# Shaping an antibody against a bacterial branching enzyme

A lysine flanked by aromatic residues sat on a β-strand in the middle of this binding site, where the starting antibody met it with a glutamate, a tyrosine, a leucine and a phenylalanine. The target was a bacterial 1,4-alpha-glucan branching enzyme, and the binder was an antibody Fv. All structures and binding outcomes here were computed predictions, not measurements.

Target sequence: MTASHTRTAEGKAHTTTDHEVIRDWAEERGGHPATVKATEEDGHAGILRIDFAPKDEGLDEISWDEFFRKFDESELAFLYQDETSDGKPSRFHKFVRRSSAG

Starting antibody: VH: EVQLVQSGAEVKKPGASVKVSCKASGYTFTSYAMHWVRQAPGQGLEWIGGISFGYGEAKYRRKFQGRVTMTADTSTSTVYMELSSLRSEDTAVYYCTRETVGWYYYFFKYWGQGTLVTVSS VL: DVQVTQSPSSLSASVGDRVTITCRSSQSNSDSGVTSYISWYLHKPGKAPQLLIYGNSFRASGVPDRFSGSGSGTDFTLTISSLQPEDFATYYCLQLYGFTWTFGQGTKVEIK

Folding the sequences together gives this model.
Amino acid sequence: MTASHTRTAEGKAHTTTDHEVIRDWAEERGGHPATVKATEEDGHAGILRIDFAPKDEGLDEISWDEFFRKFDESELAFLYQDETSDGKPSRFHKFVRRSSAG
Amino acid sequence: EVQLVQSGAEVKKPGASVKVSCKASGYTFTSYAMHWVRQAPGQGLEWIGGISFGYGEAKYRRKFQGRVTMTADTSTSTVYMELSSLRSEDTAVYYCTRETVGWYYYFFKYWGQGTLVTVSS
Amino acid sequence: DVQVTQSPSSLSASVGDRVTITCRSSQSNSDSGVTSYISWYLHKPGKAPQLLIYGNSFRASGVPDRFSGSGSGTDFTLTISSLQPEDFATYYCLQLYGFTWTFGQGTKVEIK
């Protein structure tokens, strides 16, 4: 599958590899694509983050293109939650590894 | 060096609340989630919940939902766990532990020294 | 809720023995298209838990070579190749499923 969008059976937690879903989720919550400065190598992104707080000195903001290039290259998936238990927007997310079938 | 220093032992009566603190140093506080794990006498380790500091949100194990609240004070790099409606079964050593993450490996490497909470009539 | 069951719950062994502890989860992250990972911990009374293995098979810094981990999916194994006096402790596996962490019930390794 070239663009995988997998949701769990749980009503609040989802897993996806779909770039548009990830970007929309992050931007709706004020998040920006970033990388941990200390892990950058030869001008390429290292460990990926979504930065919800401006001016985190340990992070460099990067483009979504660079973010998703590294995301795919590292075979990551995005685990996320849309809403908290009381219905407010949630910022819970994790980067996890795709299974070999995915 | 990463250090997690917890508040001292507490003795409480059933029905009361307890608030345990965990002061972090040696890393960027807002970059890593903090979790609480307990061990009651004669029992195994039990995850209670965790708080994400980059966005101030907590997730709790279902059995504690409604009785536990986790908060953080970024100005002092301190996490708090408050457990209410205490019962004798809540007697335990409570540990804070920092989530450690690489790309997709998540684990608990750094631990506080533990806080004994005793609930007795 | 995810269930994580360790086997055996306890065992008696002598210094020099090979010890094998298994960890089985009721849920695999593979059902969500995600690789399952667990970590292993050693715990002694009066001390904080100590990380031994992460990512199924990687030893944490400072952990002796006699500790090894393996497994995937829902079945994972910790092996101690030659038990030492300091290894008598309770061992726990830990799984992250979604945003929820679940410890196994523990395996107590006692002196025979």
């Amino acid at each position: 599958m070239t663009a995988s969008h997998t949701r769990t059976a749980e009503g609040k937690a989802h897993t996806t590899t779909d770039h548009e879903v990830i970007r929309d989720w992050a931007e709706e919550r004020g998040g920006h694509p970033a990388t941990v400065k200390a892990t950058e190598e030869d001008g390429h992104a290292g460990i990926l983050r979504i930065d919800f707080a401006p001016k985190d000195e340990g992070l460099d903001e990067i483009s979504w293109d660079e973010f998703f290039r590294k995301f795919d290259e590292s075979e990551l998936a995005f685990l996320y939650q849309d809403e908290t238990s009381d219905g407010k927007p949630s910022r819970f997310h994790k980067f996890v590894r795709r299974s070999s079938a995915g | 060096e990463v250090q997690l220093v917890q508040s001292g032992a507490e003795v409480k009566k059933p029905g009361a609340s307890v608030k345990v603190s965990c002061k972090a140093s040696g890393y960027t506080f807002t970059s890593y989630a903090m979790h609480w794990v307990r061990q009651a006498p004669g029992q195994g380790l039990e995850w209670i919940g965790g708080i994400s500091f980059g966005y101030g949100e907590a997730k709790y194990r279902r059995k504690f939902q409604g009785r536990v609240t986790m908060t953080a004070d970024t100005s002092t790099s301190t996490v708090y766990m408050e457990l209410s409606s205490l019962r004798s079964e809540d007697t335990a050593v409570y540990y804070c532990t920092r989530e450690t993450v690489g790309w997709y490996y998540y684990f608990f490497k750094y631990w506080g020294q533990g806080t004994l909470v005793t609930v007795s009539s | 809720d995810v269930q994580v069951t360790q086997s055996p719950s306890s065992l008696s062994a002598s210094v020099g023995d090979r010890v094998t502890i298994t960890c089985r989860s009721s849920q695999s992250n593979s059902d969500s298209g995600v690789t399952s990972y667990i970590s292993w911990y050693l715990h002694k009374p009066g001390k904080a838990p100590q990380l031994l293995i992460y990512g199924n098979s990687f030893r944490a810094s400072g952990v002796p070579d006699r500790f090894s981990g393996s497994g995937s999916g829902t079945d994972f194994t910790l092996t101690i190749s030659s038990l030492q006096p300091e290894d008598f402790a309770t061992y726990y596996c830990l799984q992250l499923y979604g945003f929820t962490w679940t410890f196994g019930q523990g395996t107590k390794v006692e002196i025979k």

The prefixes H: and L: mark the antibody's heavy and light chains, while target residues have no prefix. Numbering runs sequentially along each chain.

## 1. L:Thr35Glu

L:Thr35Glu, in CDR-L1, was predicted to boost binding. Threonine had only grazed Arg97, Arg98 and Ser99. Glutamate lay against Arg97, formed a salt bridge with it and shared a backbone hydrogen bond. A longer, negative side chain plausibly suited this positive strand residue. Although H:Tyr55 lost its contact with Phe52, the mutant became the current lead.

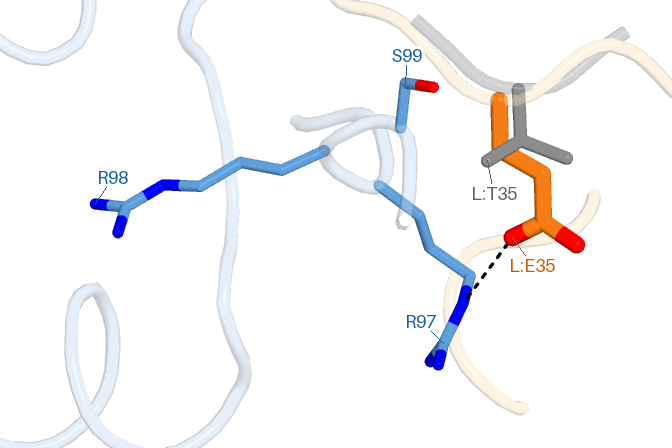
L:Thr35Glu, with the old side chain gray, the new one orange, and target residues Arg97, Arg98 and Ser99 blue. Dashes in these pictures mark polar contacts in a single prediction; the text goes by what most predictions agree on, which may be fewer bonds.

## 2. H:Phe53Val and H:Tyr106Asn

Together, H:Phe53Val in CDR-H2 and H:Tyr106Asn in CDR-H3 were predicted to diminish binding sharply. The phenylalanine had made no consistent target contact, whereas the tyrosine had rested on Lys94 and hydrogen-bonded to the Phe95 backbone. Losing the tyrosine was the likelier cause, but the mutant could not be placed reliably on the target, and the pair alone could not settle the matter.

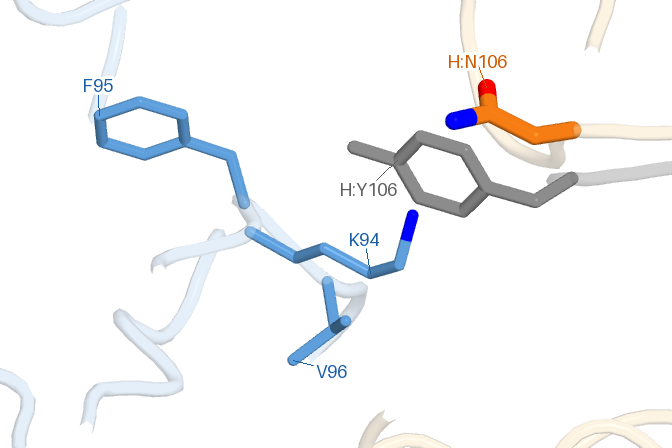
H:Tyr106Asn near Lys94, Phe95 and Val96, with the mutant overlaid on the earlier design's pose.

## 3. H:Ser31Thr and H:Tyr32His

The CDR-H1 changes H:Ser31Thr and H:Tyr32His left predicted binding about the same. Serine had skimmed Arg49, Asp56 and Gly58, while threonine skimmed only Asp56. Histidine gave up tyrosine's faint contact with Val36, and H:Tyr55 regained Phe52. These peripheral side chains seemed to contribute little, and neither change was kept.

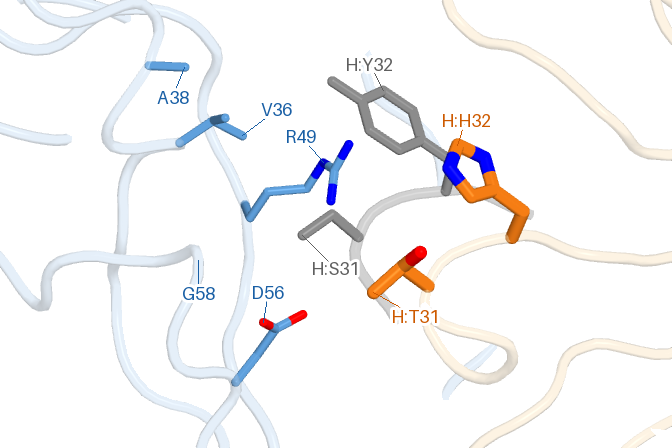
H:Ser31Thr and H:Tyr32His with Val36, Arg49, Asp56 and Gly58.

## 4. H:Phe53Val

On its own, H:Phe53Val was predicted to boost binding, and it joined the current lead. Neither residue touched the target consistently, so contacts did not explain the gain. The result did point to H:Tyr106Asn as the harmful change in mutant 2.

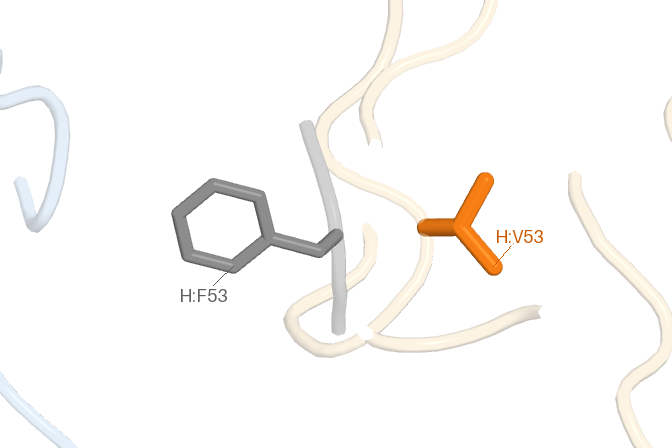
H:Phe53Val, with the old binder overlaid on the new pose and no target residue near enough to draw.

## 5. H:Tyr106Asn and L:Glu35Ile

Pairing H:Tyr106Asn with L:Glu35Ile greatly diminished predicted binding. Asparagine scarcely reached Lys94 and lost tyrosine's packing and hydrogen bond with Phe95. Uncharged isoleucine gave up the salt bridge and backbone bond to Arg97. The antibody shifted, and CDR-L1 also let go of Val96 and Ser99. New CDR-H3 contacts with Gly46, Ser74 and Arg97 apparently could not compensate, though each change's share of the loss remained unknown.

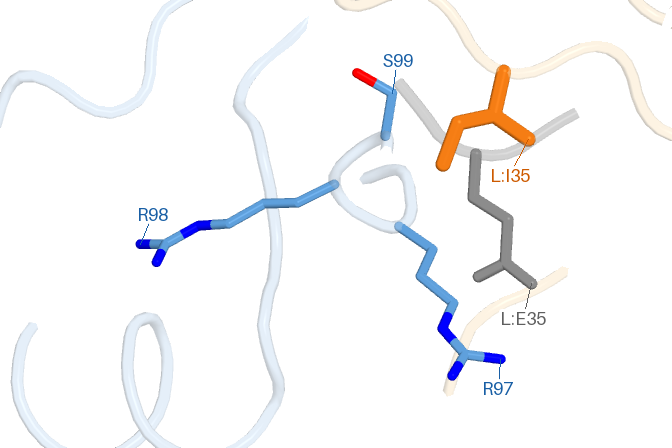
L:Glu35Ile beside Arg97, Arg98 and Ser99.

## 6. H:Tyr106His and L:Ser32Ala

The mutant carrying H:Tyr106His and L:Ser32Ala was predicted to diminish binding. Histidine kept the Lys94 contact and the bond to the Phe95 backbone, but no longer packed against Phe95. In CDR-L1, alanine's backbone bonded to Thr15, which serine had merely brushed. The loss was milder than in the asparagine mutants, suggesting that a smaller ring partly replaced tyrosine, although the accompanying changes differed.

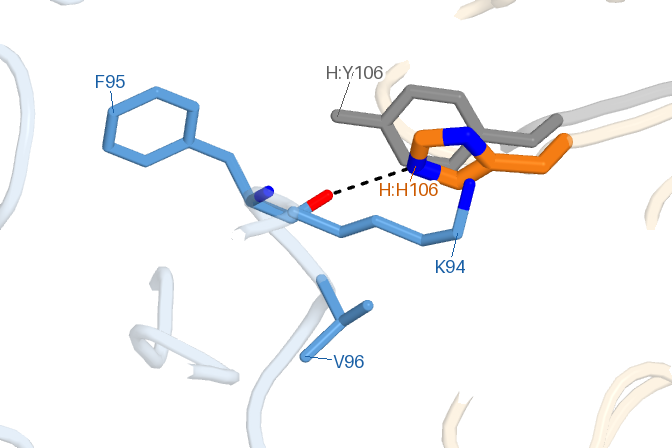
H:Tyr106His beside Lys94, Phe95 and Val96.

## 7. H:Tyr55Phe and L:Phe99Tyr

H:Tyr55Phe in CDR-H2, combined with L:Phe99Tyr in CDR-L3, diminished predicted binding. The heavy-chain ring still lay against Phe52 and Arg91 without its hydroxyl. L:Phe99 had nestled among Ala13, Leu79, Tyr80, Gln81, Phe92, His93 and Lys94. Tyrosine bonded to the Gln81 backbone but packed only against Ala13, Leu79 and Phe92. Accommodating its hydroxyl may have unseated the ring, though this change was not tested alone.

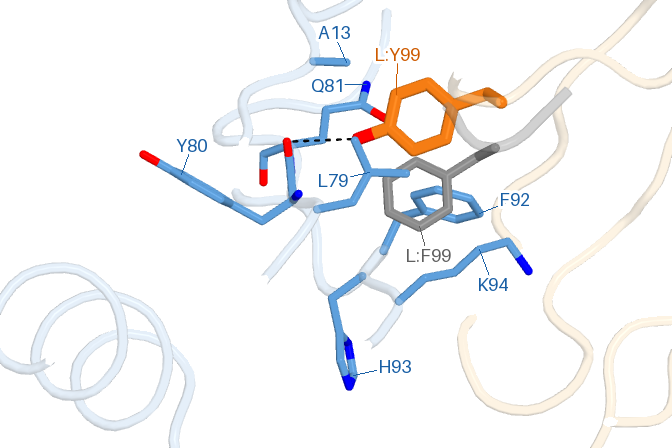
L:Phe99Tyr among Ala13, Leu79, Tyr80, Gln81, Phe92, His93 and Lys94.

## 8. H:Gly102Leu and H:Tyr110Asp

In CDR-H3, H:Gly102Leu and H:Tyr110Asp were together predicted to boost binding, and both entered the current lead. Leucine supplied a nonpolar surface against the loop residue His44, which glycine had hardly reached. Aspartate dropped tyrosine's glancing contact with Glu40. Elsewhere, H:Tyr105 gained a hydrogen bond to Arg97, while H:Ser31 lost one to Asp56. The His44 packing was a plausible explanation, but the credit belonged to the pair.

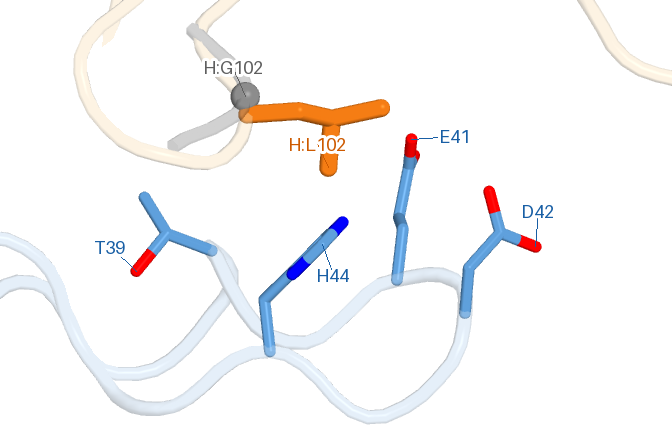
H:Gly102Leu with Thr39, Glu41, Asp42 and His44.

## 9. H:Tyr104Phe

Removing a CDR-H3 hydroxyl through H:Tyr104Phe was predicted to diminish binding. Tyrosine had packed against Ile47, Leu76, Phe95 and Arg97 while hydrogen-bonding to the Leu48 backbone. Phenylalanine retained only Leu76 and Arg97, and neighbouring H:Trp103 stopped packing against His44. The hydroxyl probably held the ring in place within this largely hydrophobic patch.

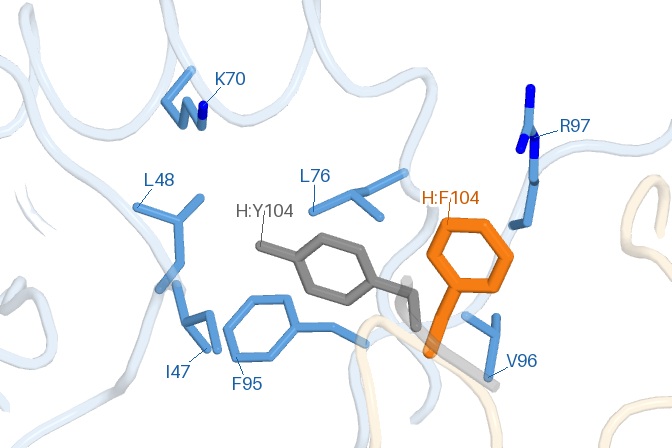
H:Tyr104Phe among Ile47, Leu48, Leu76, Phe95 and Arg97.

## 10. H:Leu102Asn and H:Tyr104Trp

With H:Leu102Asn and H:Tyr104Trp, predicted binding diminished. Polar asparagine lost leucine's hold on His44. Tryptophan kept tyrosine's packing partners and added Leu48 and Ser74, but lacked the bond to the Leu48 backbone. H:Trp103 again lost its His44 packing. Either change could have been responsible, and the broader packing apparently did not offset the losses.

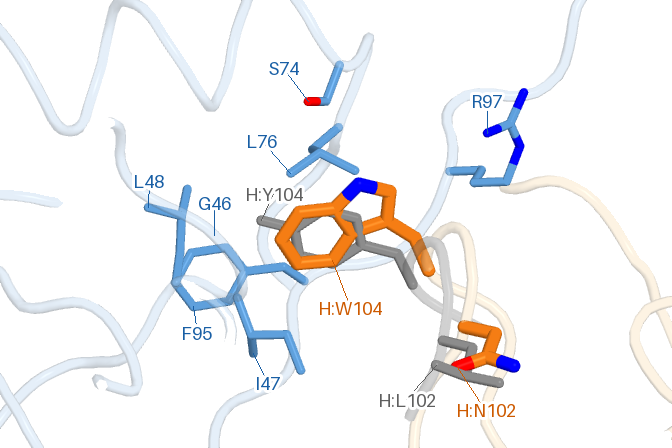
H:Tyr104Trp and H:Leu102Asn with Ile47, Leu48, Ser74, Leu76, Phe95 and Arg97.

## 11. H:Glu57Thr

The single CDR-H2 change H:Glu57Thr was predicted to diminish binding severely. Glutamate had hydrogen-bonded to Ser90 and the Arg91 backbone while lying against Ser90 and Phe92. Short, neutral threonine probably could not reproduce those bonds, although the mutant yielded no dependable bound structure to inspect.

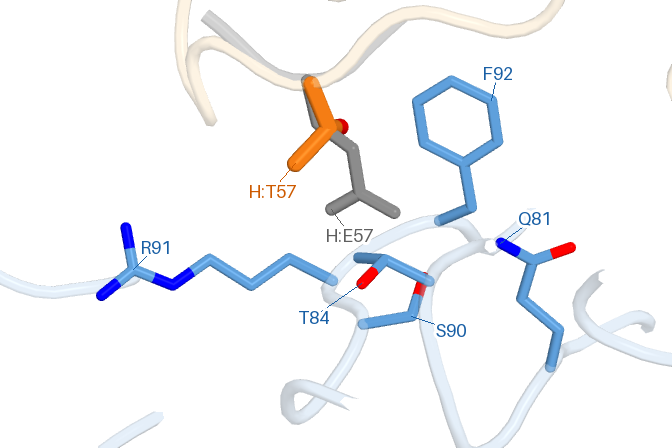
H:Glu57Thr near Ser90, Arg91 and Phe92, with the mutant overlaid on the earlier design's pose.

## 12. L:Phe99Asn

L:Phe99Asn steeply diminished predicted binding. Asparagine bonded to Gln81 and still met Ala13 and Phe92, but lost Leu79, Tyr80, His93 and Lys94. The antibody moved, and H:Glu57 and H:Lys59 came off Phe92. As with tyrosine here, a new hydrogen bond seemed a poor trade for a well-seated nonpolar ring.

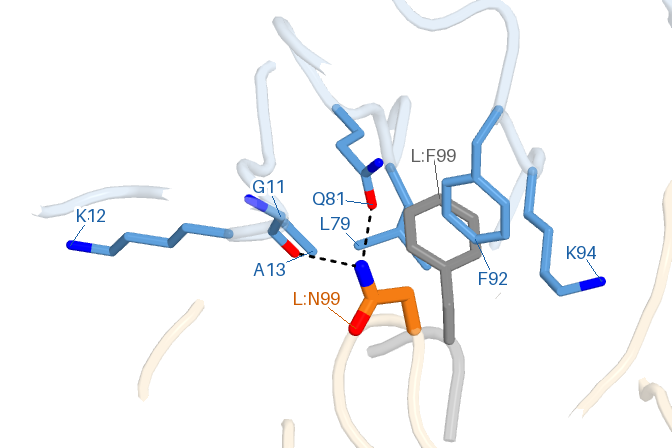
L:Phe99Asn among Ala13, Leu79, Gln81, Phe92 and Lys94.

## 13. H:Trp103Leu and L:Glu35Asp

H:Trp103Leu and L:Glu35Asp were predicted to leave binding essentially unchanged, and were not carried forward. Leucine lost tryptophan's packing and hydrogen bond with His44 but kept its backbone bond to Arg97. The shorter aspartate retained packing and backbone pairing with Arg97, without the salt bridge. Those preserved contacts may therefore have mattered more than the salt bridge gained in mutant 1.

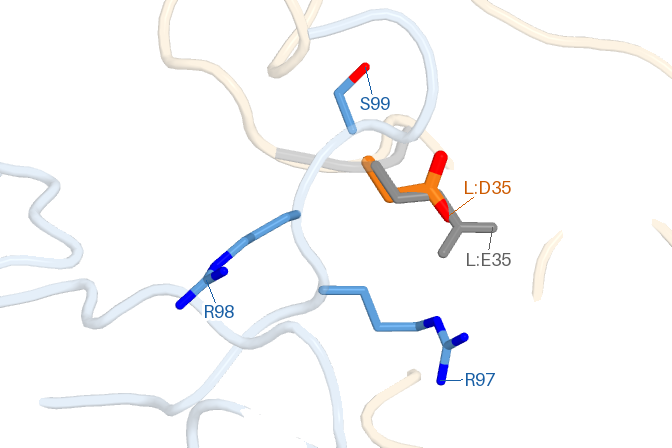
L:Glu35Asp beside Arg97, Arg98 and Ser99.

## 14. L:Ser32Tyr

After L:Ser32Tyr, predicted binding held roughly level, so the current lead stood. Where serine had only grazed Thr15, tyrosine packed against Thr8, Thr15 and Leu79, and its backbone bonded to Thr6 and Thr15. Other light-chain residues gained contacts too. The contacts did not explain why this larger interface brought no benefit.

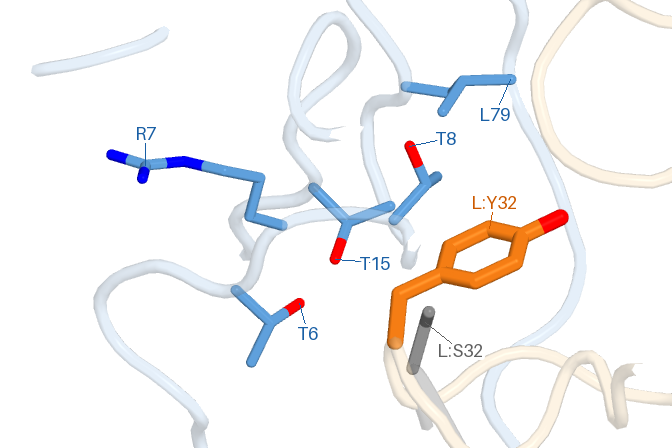
L:Ser32Tyr with Thr6, Arg7, Thr8, Thr15 and Leu79.

## 15. H:Tyr104Leu

H:Tyr104Leu was predicted to diminish binding drastically. Leucine still touched Leu76, Phe95 and Arg97, but lost Ile47 and the bond to Leu48. Other heavy-chain contacts with Ile47, Arg49 and Asp56 also disappeared. The loss exceeded that with phenylalanine, suggesting that both the aromatic ring and its hydroxyl contributed.

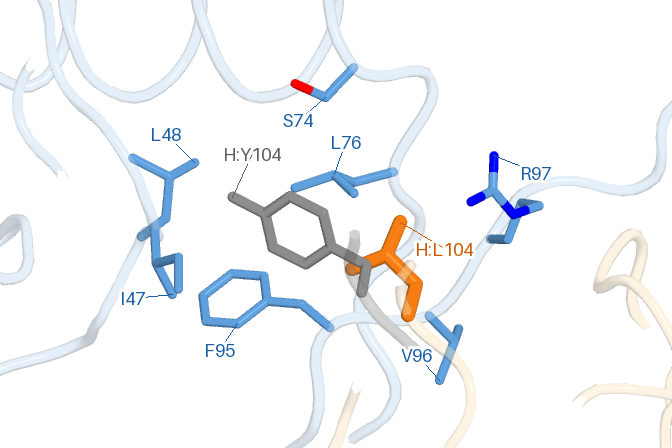
H:Tyr104Leu among Ile47, Leu48, Leu76, Phe95 and Arg97.

## The overall best design

Mutant 8 was the best, carrying L:Thr35Glu, H:Phe53Val, H:Gly102Leu and H:Tyr110Asp. It was predicted to bind far better than the start, with a confidently modelled interface.

Final antibody: VH: EVQLVQSGAEVKKPGASVKVSCKASGYTFTSYAMHWVRQAPGQGLEWIGGISVGYGEAKYRRKFQGRVTMTADTSTSTVYMELSSLRSEDTAVYYCTRETVLWYYYFFKDWGQGTLVTVSS VL: DVQVTQSPSSLSASVGDRVTITCRSSQSNSDSGVESYISWYLHKPGKAPQLLIYGNSFRASGVPDRFSGSGSGTDFTLTISSLQPEDFATYYCLQLYGFTWTFGQGTKVEIK

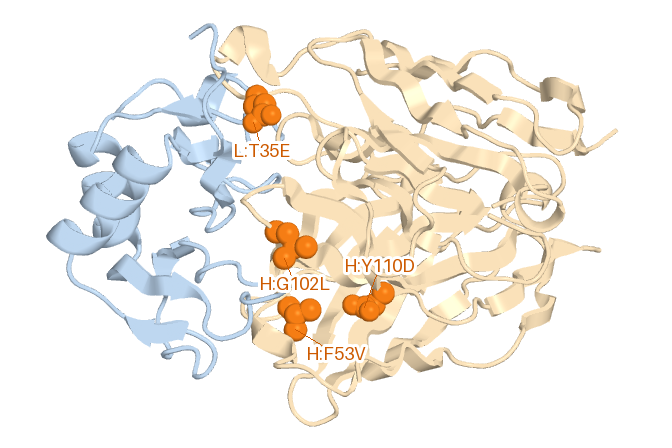
The final complex, with the target pale blue, the antibody pale orange and side chains that differ from the start as orange spheres.

## What this target wanted from a binder

The predictions favored a grip along the target from Ser90 to Arg97. The clearest preferences were for H:Tyr104, with its ring against hydrophobic residues and its hydroxyl available to the Leu48 backbone; nonpolar L:Phe99, seated among Ala13, Leu79 and Phe92; and long, acidic H:Glu57, reaching Ser90 and Arg91. Paired changes also supported aromatic H:Tyr106 against Lys94, which formed a salt bridge with the unvaried H:Glu99.

Around that core, the predictions favored an acidic residue at L:35 pairing its backbone with Arg97, valine at H:53, and H:Leu102 against His44 together with H:Asp110. They disfavored shrinking the core side chains, removing the H:Tyr104 hydroxyl or making L:99 polar, and gave no reward for extra bulk at L:32.